The target was a TonB C-terminal domain-containing protein from Hyphomicrobiales. Its binding site lay across several beta strands and the neighboring loops and helices.

Target sequence: MPTEGGDELLSYKEIVFGLLERAKQYPQSARERGAHGSAVVSFTLNDAGDLTNVSLLQSSGETDLDIESLALVSRAAPFPRPPLGAQRSFAAEITFGLERND

The starting binder was an antibody Fv, numbered here sequentially along each chain: VH: EVQLLESGGGVVQPGGSLRLSCAASGFGDDFLISNWVRQAPGRGLEWVSAILETGGSTYYADSVKGRFTISRDNSKNTLYLQMNSLRAEDTAVYYCAKEDDIDSGDDGGIVIAYWGQGTLVTVSS VL: DIVMTQSPLSLPVTPGEPASISCRSSQSLVNLIGKNQLDWYLQKPGQSPQLLIYLASKRASGVPDRFSGSGSGTDFTLKISRVEAEDVGVYYCMQSLQLPYTFGQGTRLEIK

Co-folded model of the target and the binder:
Amino acid sequence: MPTEGGDELLSYKEIVFGLLERAKQYPQSARERGAHGSAVVSFTLNDAGDLTNVSLLQSSGETDLDIESLALVSRAAPFPRPPLGAQRSFAAEITFGLERND
Amino acid sequence: EVQLLESGGGVVQPGGSLRLSCAASGFGDDFLISNWVRQAPGRGLEWVSAILETGGSTYYADSVKGRFTISRDNSKNTLYLQMNSLRAEDTAVYYCAKEDDIDSGDDGGIVIAYWGQGTLVTVSS
Amino acid sequence: DIVMTQSPLSLPVTPGEPASISCRSSQSLVNLIGKNQLDWYLQKPGQSPQLLIYLASKRASGVPDRFSGSGSGTDFTLKISRVEAEDVGVYYCMQSLQLPYTFGQGTRLEIK
């Protein structure tokens, strides 16, 4: 839930990125191949928190990692309603590394 | 009102270095991706480099990879392009170009909304 | 890299007449939610580029309605219904689907 004000509150951007991290899953097919990499996704929310645009701005070099990068944004949607004046578009690098994802 | 002003262009010999700056006024957390785009004299536009404003990941055209470094100083609202090992084909006007979101509702998207006036780099012996 | 090809490269037009500029991409520019990541820019003489059209067909703020964009997938068109003197300059299409962003070669529109 987005919050404003106070010493301990997260910004809307921090909430959105936290939701992406919680939704991330290393595809089993990629894990079995030993595939790794980073993709960049860009996305836009309307004032209700629904996705209105999403693109794979940079491929990871692996199709299943790219599919997961887009899928995690879709799984996290709809996002909490953005507060007035909050940033509603995002560009996020999604990293899949083998050393920590076993 | 957002304004972008490039500086640091000039004449340099092949193999030389220059650092370009782009000062933003009215800049804040609204920018998403900052880009350098160049235009050789009498030629078209060529994307050079980008930096994600969140996280700071950097991307480069193959023609400049390993020679150019994009960076940002948040305390000064300034974007940089460090250009090393310059070649004649790097001669161009360099534009700072910043992406922002546009429109609400179902027509939203990310566009290059702001362009500076450009700074000329000439690489000649 | 996605190759963007514009035609024509030079477009002399009589004032008041329509103009049409074609842009073709080497691969589809449709993103996951069905939007075309194709933008059009105008660079007037001595100026930096300015956005005209985004998402293939949406006019940017302040752009006159004589400008319209259309197309989908790999084939896109910018139309000017009635060319005016201030429309002189070089028109570029750009794909914004993926890095590296790539531009067409430009179409120089001039008044005969």

Binder residues are labeled heavy or light, and unlabeled residues belong to the target. At the outset, the heavy chain covered V40 and the stretch from Q87 to E93, reaching the helix at K13 and F17, while the light chain lay along T52 to L57. All structures and outcomes described here were predicted by computation, and none was tested in the laboratory. Each step modified the best design so far, called the incumbent.

In the first step, the binder bearing light I33->M was predicted to outperform the starting design, and it became the incumbent. This CDR-L1 residue rested against T52, N53 and V54 both before and after, while light N31 lost a hydrogen bond to the V54 backbone. Flexible, unbranched methionine may have fitted the strand more comfortably, but the contacts alone did not explain the gain.

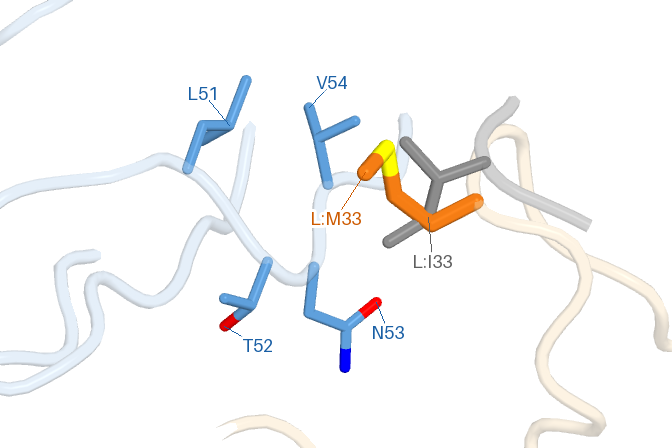
Light I33->M is shown beside target L51, T52, N53 and V54, with the old side chain gray, the new one orange and target residues blue. Throughout, dashed lines are the polar contacts of just the one model drawn; the text follows the consensus of the predictions, so the two can differ.

Following heavy L52->I, predicted binding was essentially unaltered, and the incumbent stayed. Leucine at this CDR-H2 position touched V40, and isoleucine touched both V40 and A91. This small hydrophobic patch apparently accepted either isomer.

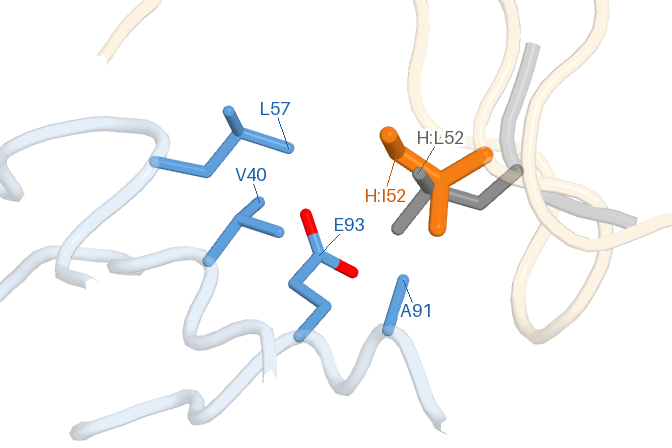
Heavy L52->I is shown with target V40, L57, A91 and E93.

The next variant carried heavy L52->N / heavy S57->A / light Y101->F; its computed affinity fell far below the incumbent's. The original residues had supplied, respectively, a contact with V40, a hydrogen bond to E93 and packing against L57. The variant could not be placed reliably on the target, so its contacts were unknown. A polar amide facing V40 and the loss of a hydroxyl beside E93 were plausible costs, but no single replacement could be blamed.

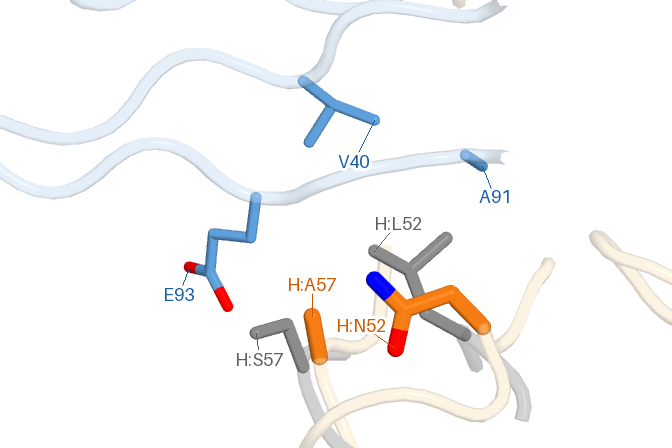
Heavy L52->N / heavy S57->A is shown with target V40, A91 and E93.

The binder was then changed by heavy L32->F, and the predicted result was impaired binding. In CDR-H1, leucine had lain against Q87 and S89, whereas phenylalanine kept only Q87. Hydrogen bonds from the heavy D30 backbone to Q87 and from heavy T54 to K13 also disappeared, suggesting that the ring was too bulky to sit there without disturbing its neighbors.

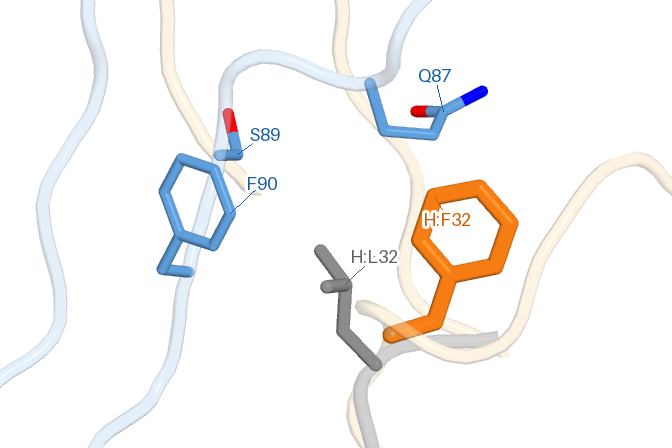
Heavy L32->F is shown with target Q87, S89 and F90.

Modelled binding by the heavy D106->E / heavy G109->R variant trailed that of the incumbent. In CDR-H3, aspartate had hydrogen-bonded to N46 and leaned on T52, but the longer glutamate only grazed T52. Arginine, despite its size, merely brushed T44 and N53. Hydrogen bonds from heavy D30 to Q87 and from heavy D101 to the R88 backbone were lost too, perhaps because the enlarged loop sat differently.

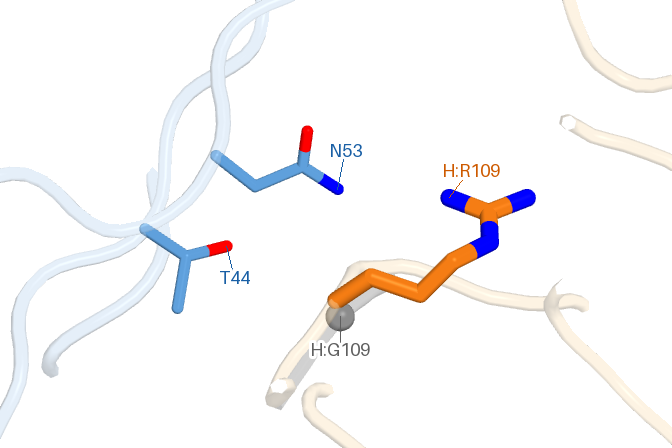
Heavy G109->R is shown with target T44 and N53.

The heavy Y59->E / heavy D106->G variant's predicted affinity appeared about the same as that of the incumbent, which was retained. Tyrosine had covered V40 and Q58 and hydrogen-bonded to E93; glutamate instead bonded to Q58. Glycine gave up the bond to N46, and contacts with Q87 and K13 were lost elsewhere. A new bond from the heavy T58 backbone to Q58, and contact between heavy I110 and F90, may have compensated.

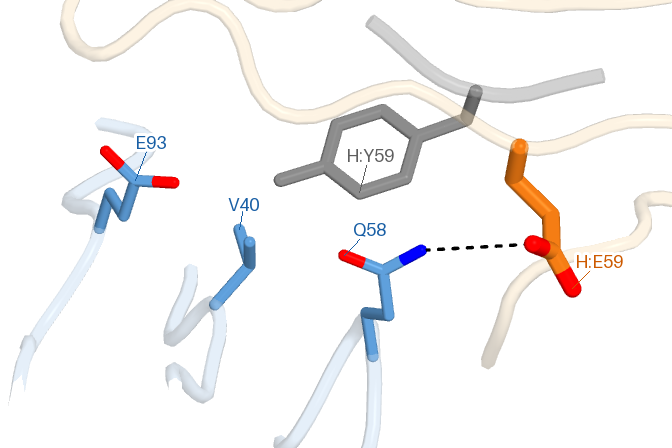
Heavy Y59->E is shown with target V40, Q58 and E93.

The binder bearing heavy D30->G / heavy D101->E / heavy G109->S outperformed the incumbent in the predictions, and all three replacements were carried forward. Glycine surrendered a salt bridge with K13 and a backbone hydrogen bond to Q87, while serine remained at the fringe of the interface. Glutamate in CDR-H3 preserved the hydrogen bonds to S89 and to the R88 and S89 backbone, and added packing against Q87. Its extra methylene offered a plausible explanation, although it was never tested alone.

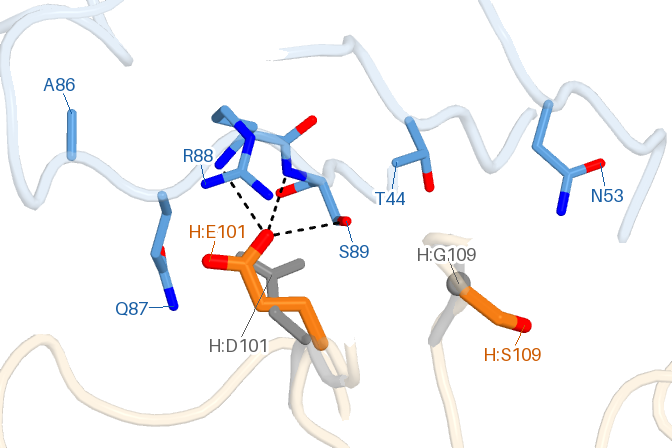
Heavy D101->E / heavy G109->S is shown with target T44, N53 and A86 to S89.

Following light N31->D / light L99->T, computed binding was little changed, and neither replacement was kept. Aspartate traded hydrogen bonds to N53 and S55 for packing along N53 to S55 and a bond to the V54 backbone. Threonine in CDR-L3 maintained the backbone pairing with L57 and added bonds to Q58 and the L57 backbone. Polar groups must shed water to form such bonds, which may explain why they brought no net benefit.

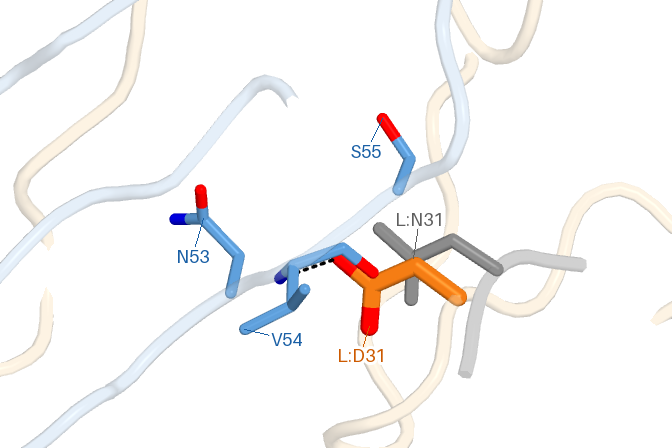
Light N31->D is shown with target N53, V54 and S55.

Another variant carried heavy L32->M / heavy T54->S / light L99->V; its predicted affinity decreased relative to the incumbent. Methionine still met Q87 and S89, and valine held L57 while reaching Q58. Serine stayed against F17 but lacked threonine's hydrogen bond to K13. Bonds from heavy Y59 to E93 and from light N31 to S55 also vanished, so several polar losses may have added up.

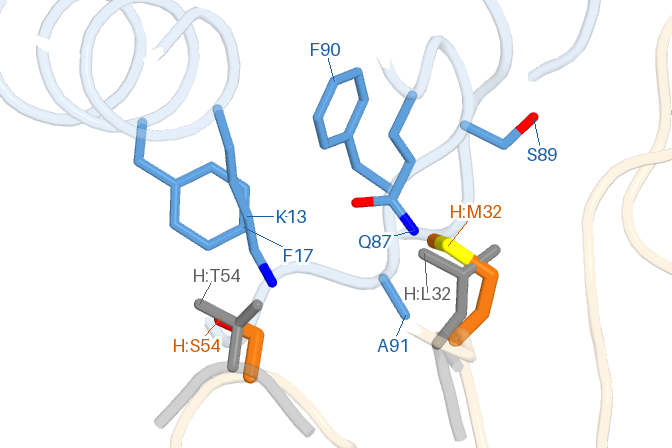
Heavy L32->M / heavy T54->S is shown with target K13, F17, Q87 and S89 to A91.

The binder was next changed by light K58->N, with no net effect on predicted binding, and the incumbent stood. Neither lysine nor asparagine at this CDR-L2 position made lasting contact with the target, so the positive charge probably contributed little.

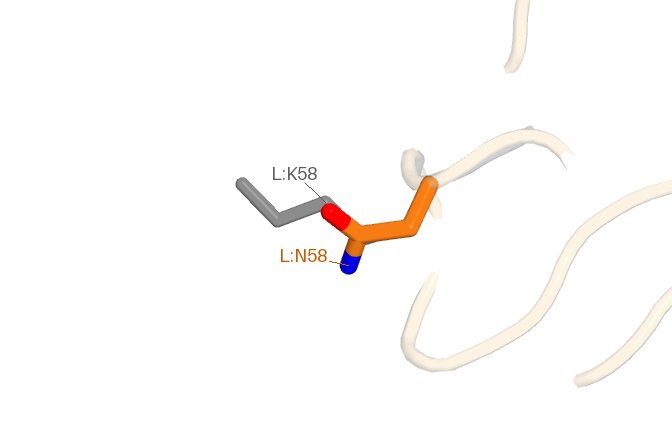
Light K58->N is shown, with no target residue near enough to be drawn.

Computed binding by the heavy D29->N / heavy D100->F / heavy G108->Y variant trailed far behind that of the incumbent. Both aspartates had only skimmed the target around Q87; asparagine did likewise, and phenylalanine found no stable partner. Tyrosine lay against T44, N46 and R88, hydrogen-bonded to R88, and bonded through its backbone to T44 and N53, while light N31 lost its bond to S55. These mostly richer contacts did not explain the decline. Removing two charges and a flexible glycine may have altered the loops' preferred shapes.

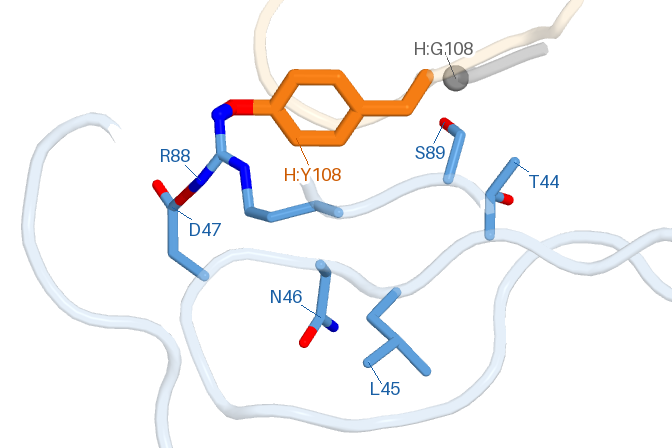
Heavy G108->Y is shown with target T44 to D47, R88 and S89.

For heavy L32->V / heavy D106->P / light L97->N, modelled affinity seemed level with the incumbent's, and the variant was set aside. Valine shifted the CDR-H1 contact from Q87 and S89 to S89, F90 and A91, while the other two positions remained marginal. Heavy L52 gained A91 and A92, but light L99 and light Y101 no longer packed against L57, nor heavy E101 against Q87. Gains and losses may have cancelled.

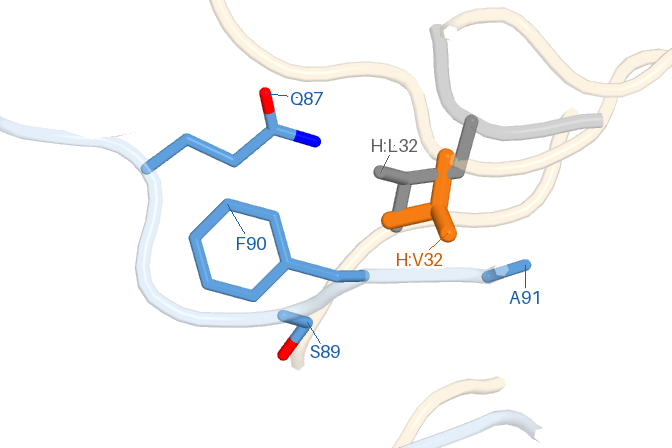
Heavy L32->V is shown with target Q87, S89, F90 and A91.

The binder bearing heavy L52->F / heavy I110->L was predicted to underperform the incumbent by a wide margin. Phenylalanine reached L57 as well as V40, and leucine in CDR-H3 retained the contact with S89. However, the hydrogen bonds from heavy T54 to K13 and from heavy E101 to the S89 side chain were lost. The ring may have wedged the surfaces apart, though the altered branching at heavy position 110 could also have contributed.

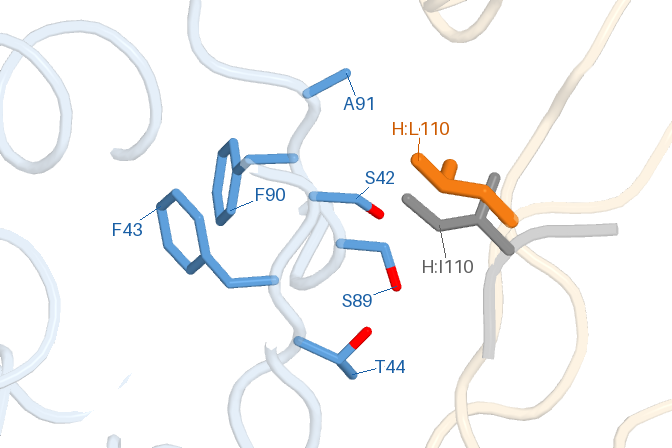
Heavy I110->L is shown with target S42 to T44 and S89 to A91.

Following heavy I110->Q / light L55->K, predicted binding was reduced. Glutamine stayed against S89 and added a hydrogen bond to the F90 backbone, while lysine lost leucine's faint contact with N53. Elsewhere, contacts formed with E93 and R88, but heavy E101 ceased to rest on Q87. The contacts gave no clear explanation, although exchanging two hydrophobic side chains for polar ones may have carried a desolvation cost.

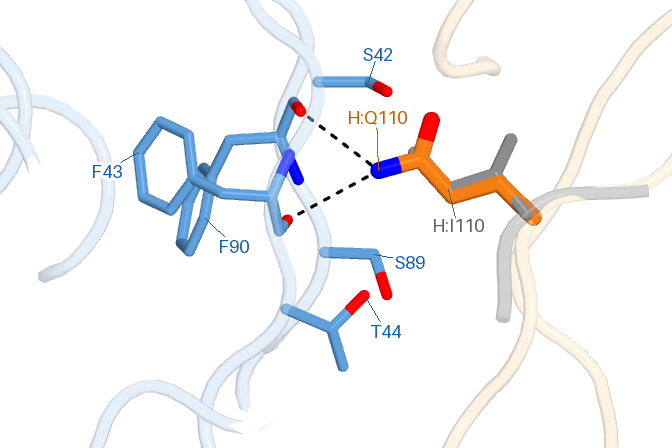
Heavy I110->Q is shown with target S42 to T44, S89 and F90.

The next step introduced heavy L52->G / heavy G105->R; computed affinity decreased sharply relative to the incumbent. Glycine had no side chain to replace leucine's contact with V40, and arginine only brushed N46. Heavy T54 lost both K13 and F17, and heavy Y59 lost its bond to E93. This pattern suggested that an aliphatic side chain at heavy position 52 helped seat the whole CDR-H2 loop.

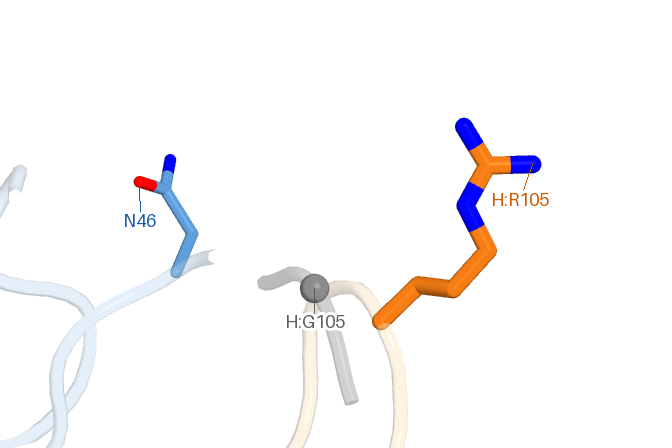
Heavy G105->R is shown with target N46.

The binder was changed by heavy L32->I / light N31->S. Predicted binding was enhanced, and this variant became the incumbent. Isoleucine kept Q87 and S89 and added F90 and A91, combining the contacts seen with leucine and valine. Serine bonded to N53 but no longer to S55. Nearby, light L32 gained V54 and light M33 gained L51, while light K35 lost its bond to the T52 backbone. Closer packing by either chain could have produced the gain.

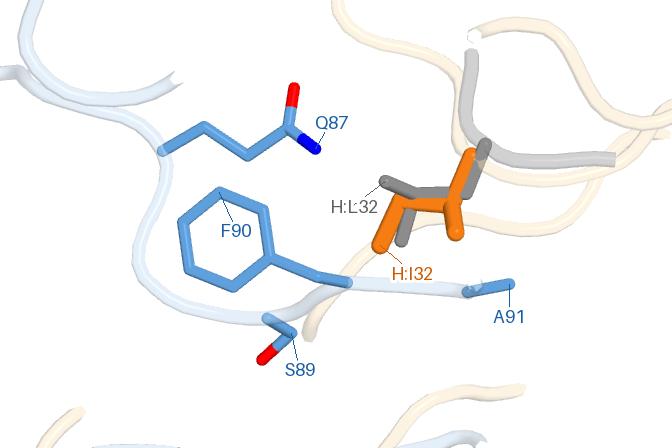
Heavy L32->I is shown with target Q87, S89, F90 and A91.

Predicted binding by the light S96->D variant resembled that of the incumbent, which remained in place. Serine and aspartate at this CDR-L3 position both scarcely reached L57, so the added charge apparently met neither a partner nor an obstacle.

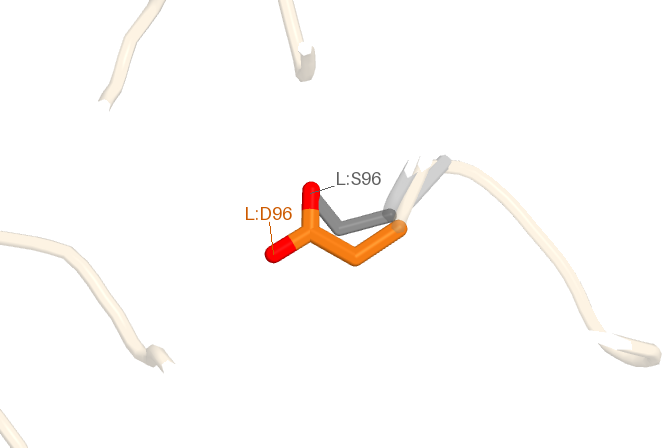
Light S96->D is shown, with no target residue close enough to appear.

The best design overall carried heavy D30->G / heavy L32->I / heavy D101->E / heavy G109->S / light N31->S / light I33->M. It was predicted to bind far better than the starting design, and its interface was modelled with confidence.

Final sequence: VH: EVQLLESGGGVVQPGGSLRLSCAASGFGDGFIISNWVRQAPGRGLEWVSAILETGGSTYYADSVKGRFTISRDNSKNTLYLQMNSLRAEDTAVYYCAKEDEIDSGDDGSIVIAYWGQGTLVTVSS VL: DIVMTQSPLSLPVTPGEPASISCRSSQSLVSLMGKNQLDWYLQKPGQSPQLLIYLASKRASGVPDRFSGSGSGTDFTLKISRVEAEDVGVYYCMQSLQLPYTFGQGTRLEIK

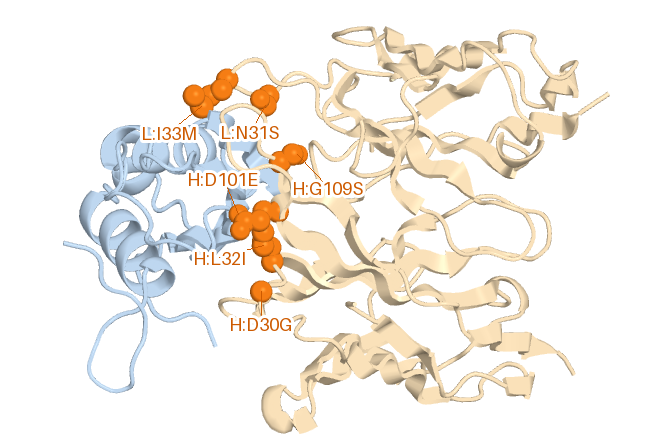
The whole final complex is shown with the target pale blue, the binder pale orange and the side chains that differ from the start as orange spheres.

Taken together, the predictions favored medium-sized nonpolar side chains laid against the target's strands, with hydrogen bonds around them. Along Q87 to A91, the preferred set was heavy I32, heavy I33 and heavy I110, with heavy E101 bonding to the R88 and S89 backbone. Over V40, heavy position 52 suited leucine or isoleucine, flanked by heavy T54 at K13 and F17 and by the hydroxyl-bearing heavy S57 and heavy Y59 at E93. Along L51 to V54, the predictions favored light M33, the only replacement to bring a gain by itself, beside a small polar residue at light position 31. Light L99 and light Y101 held L57 through packing and a backbone hydrogen bond.

The predictions disfavored phenylalanine at heavy position 32. They also disfavored variants with glycine, asparagine or phenylalanine at heavy position 52, leucine or glutamine at heavy position 110, or bulky residues in place of the CDR-H3 glycines, although these were tried only alongside other replacements. Extra contacts or hydrogen bonds did not reliably help, and the target appeared to reward side chains that fitted without displacing their neighbors.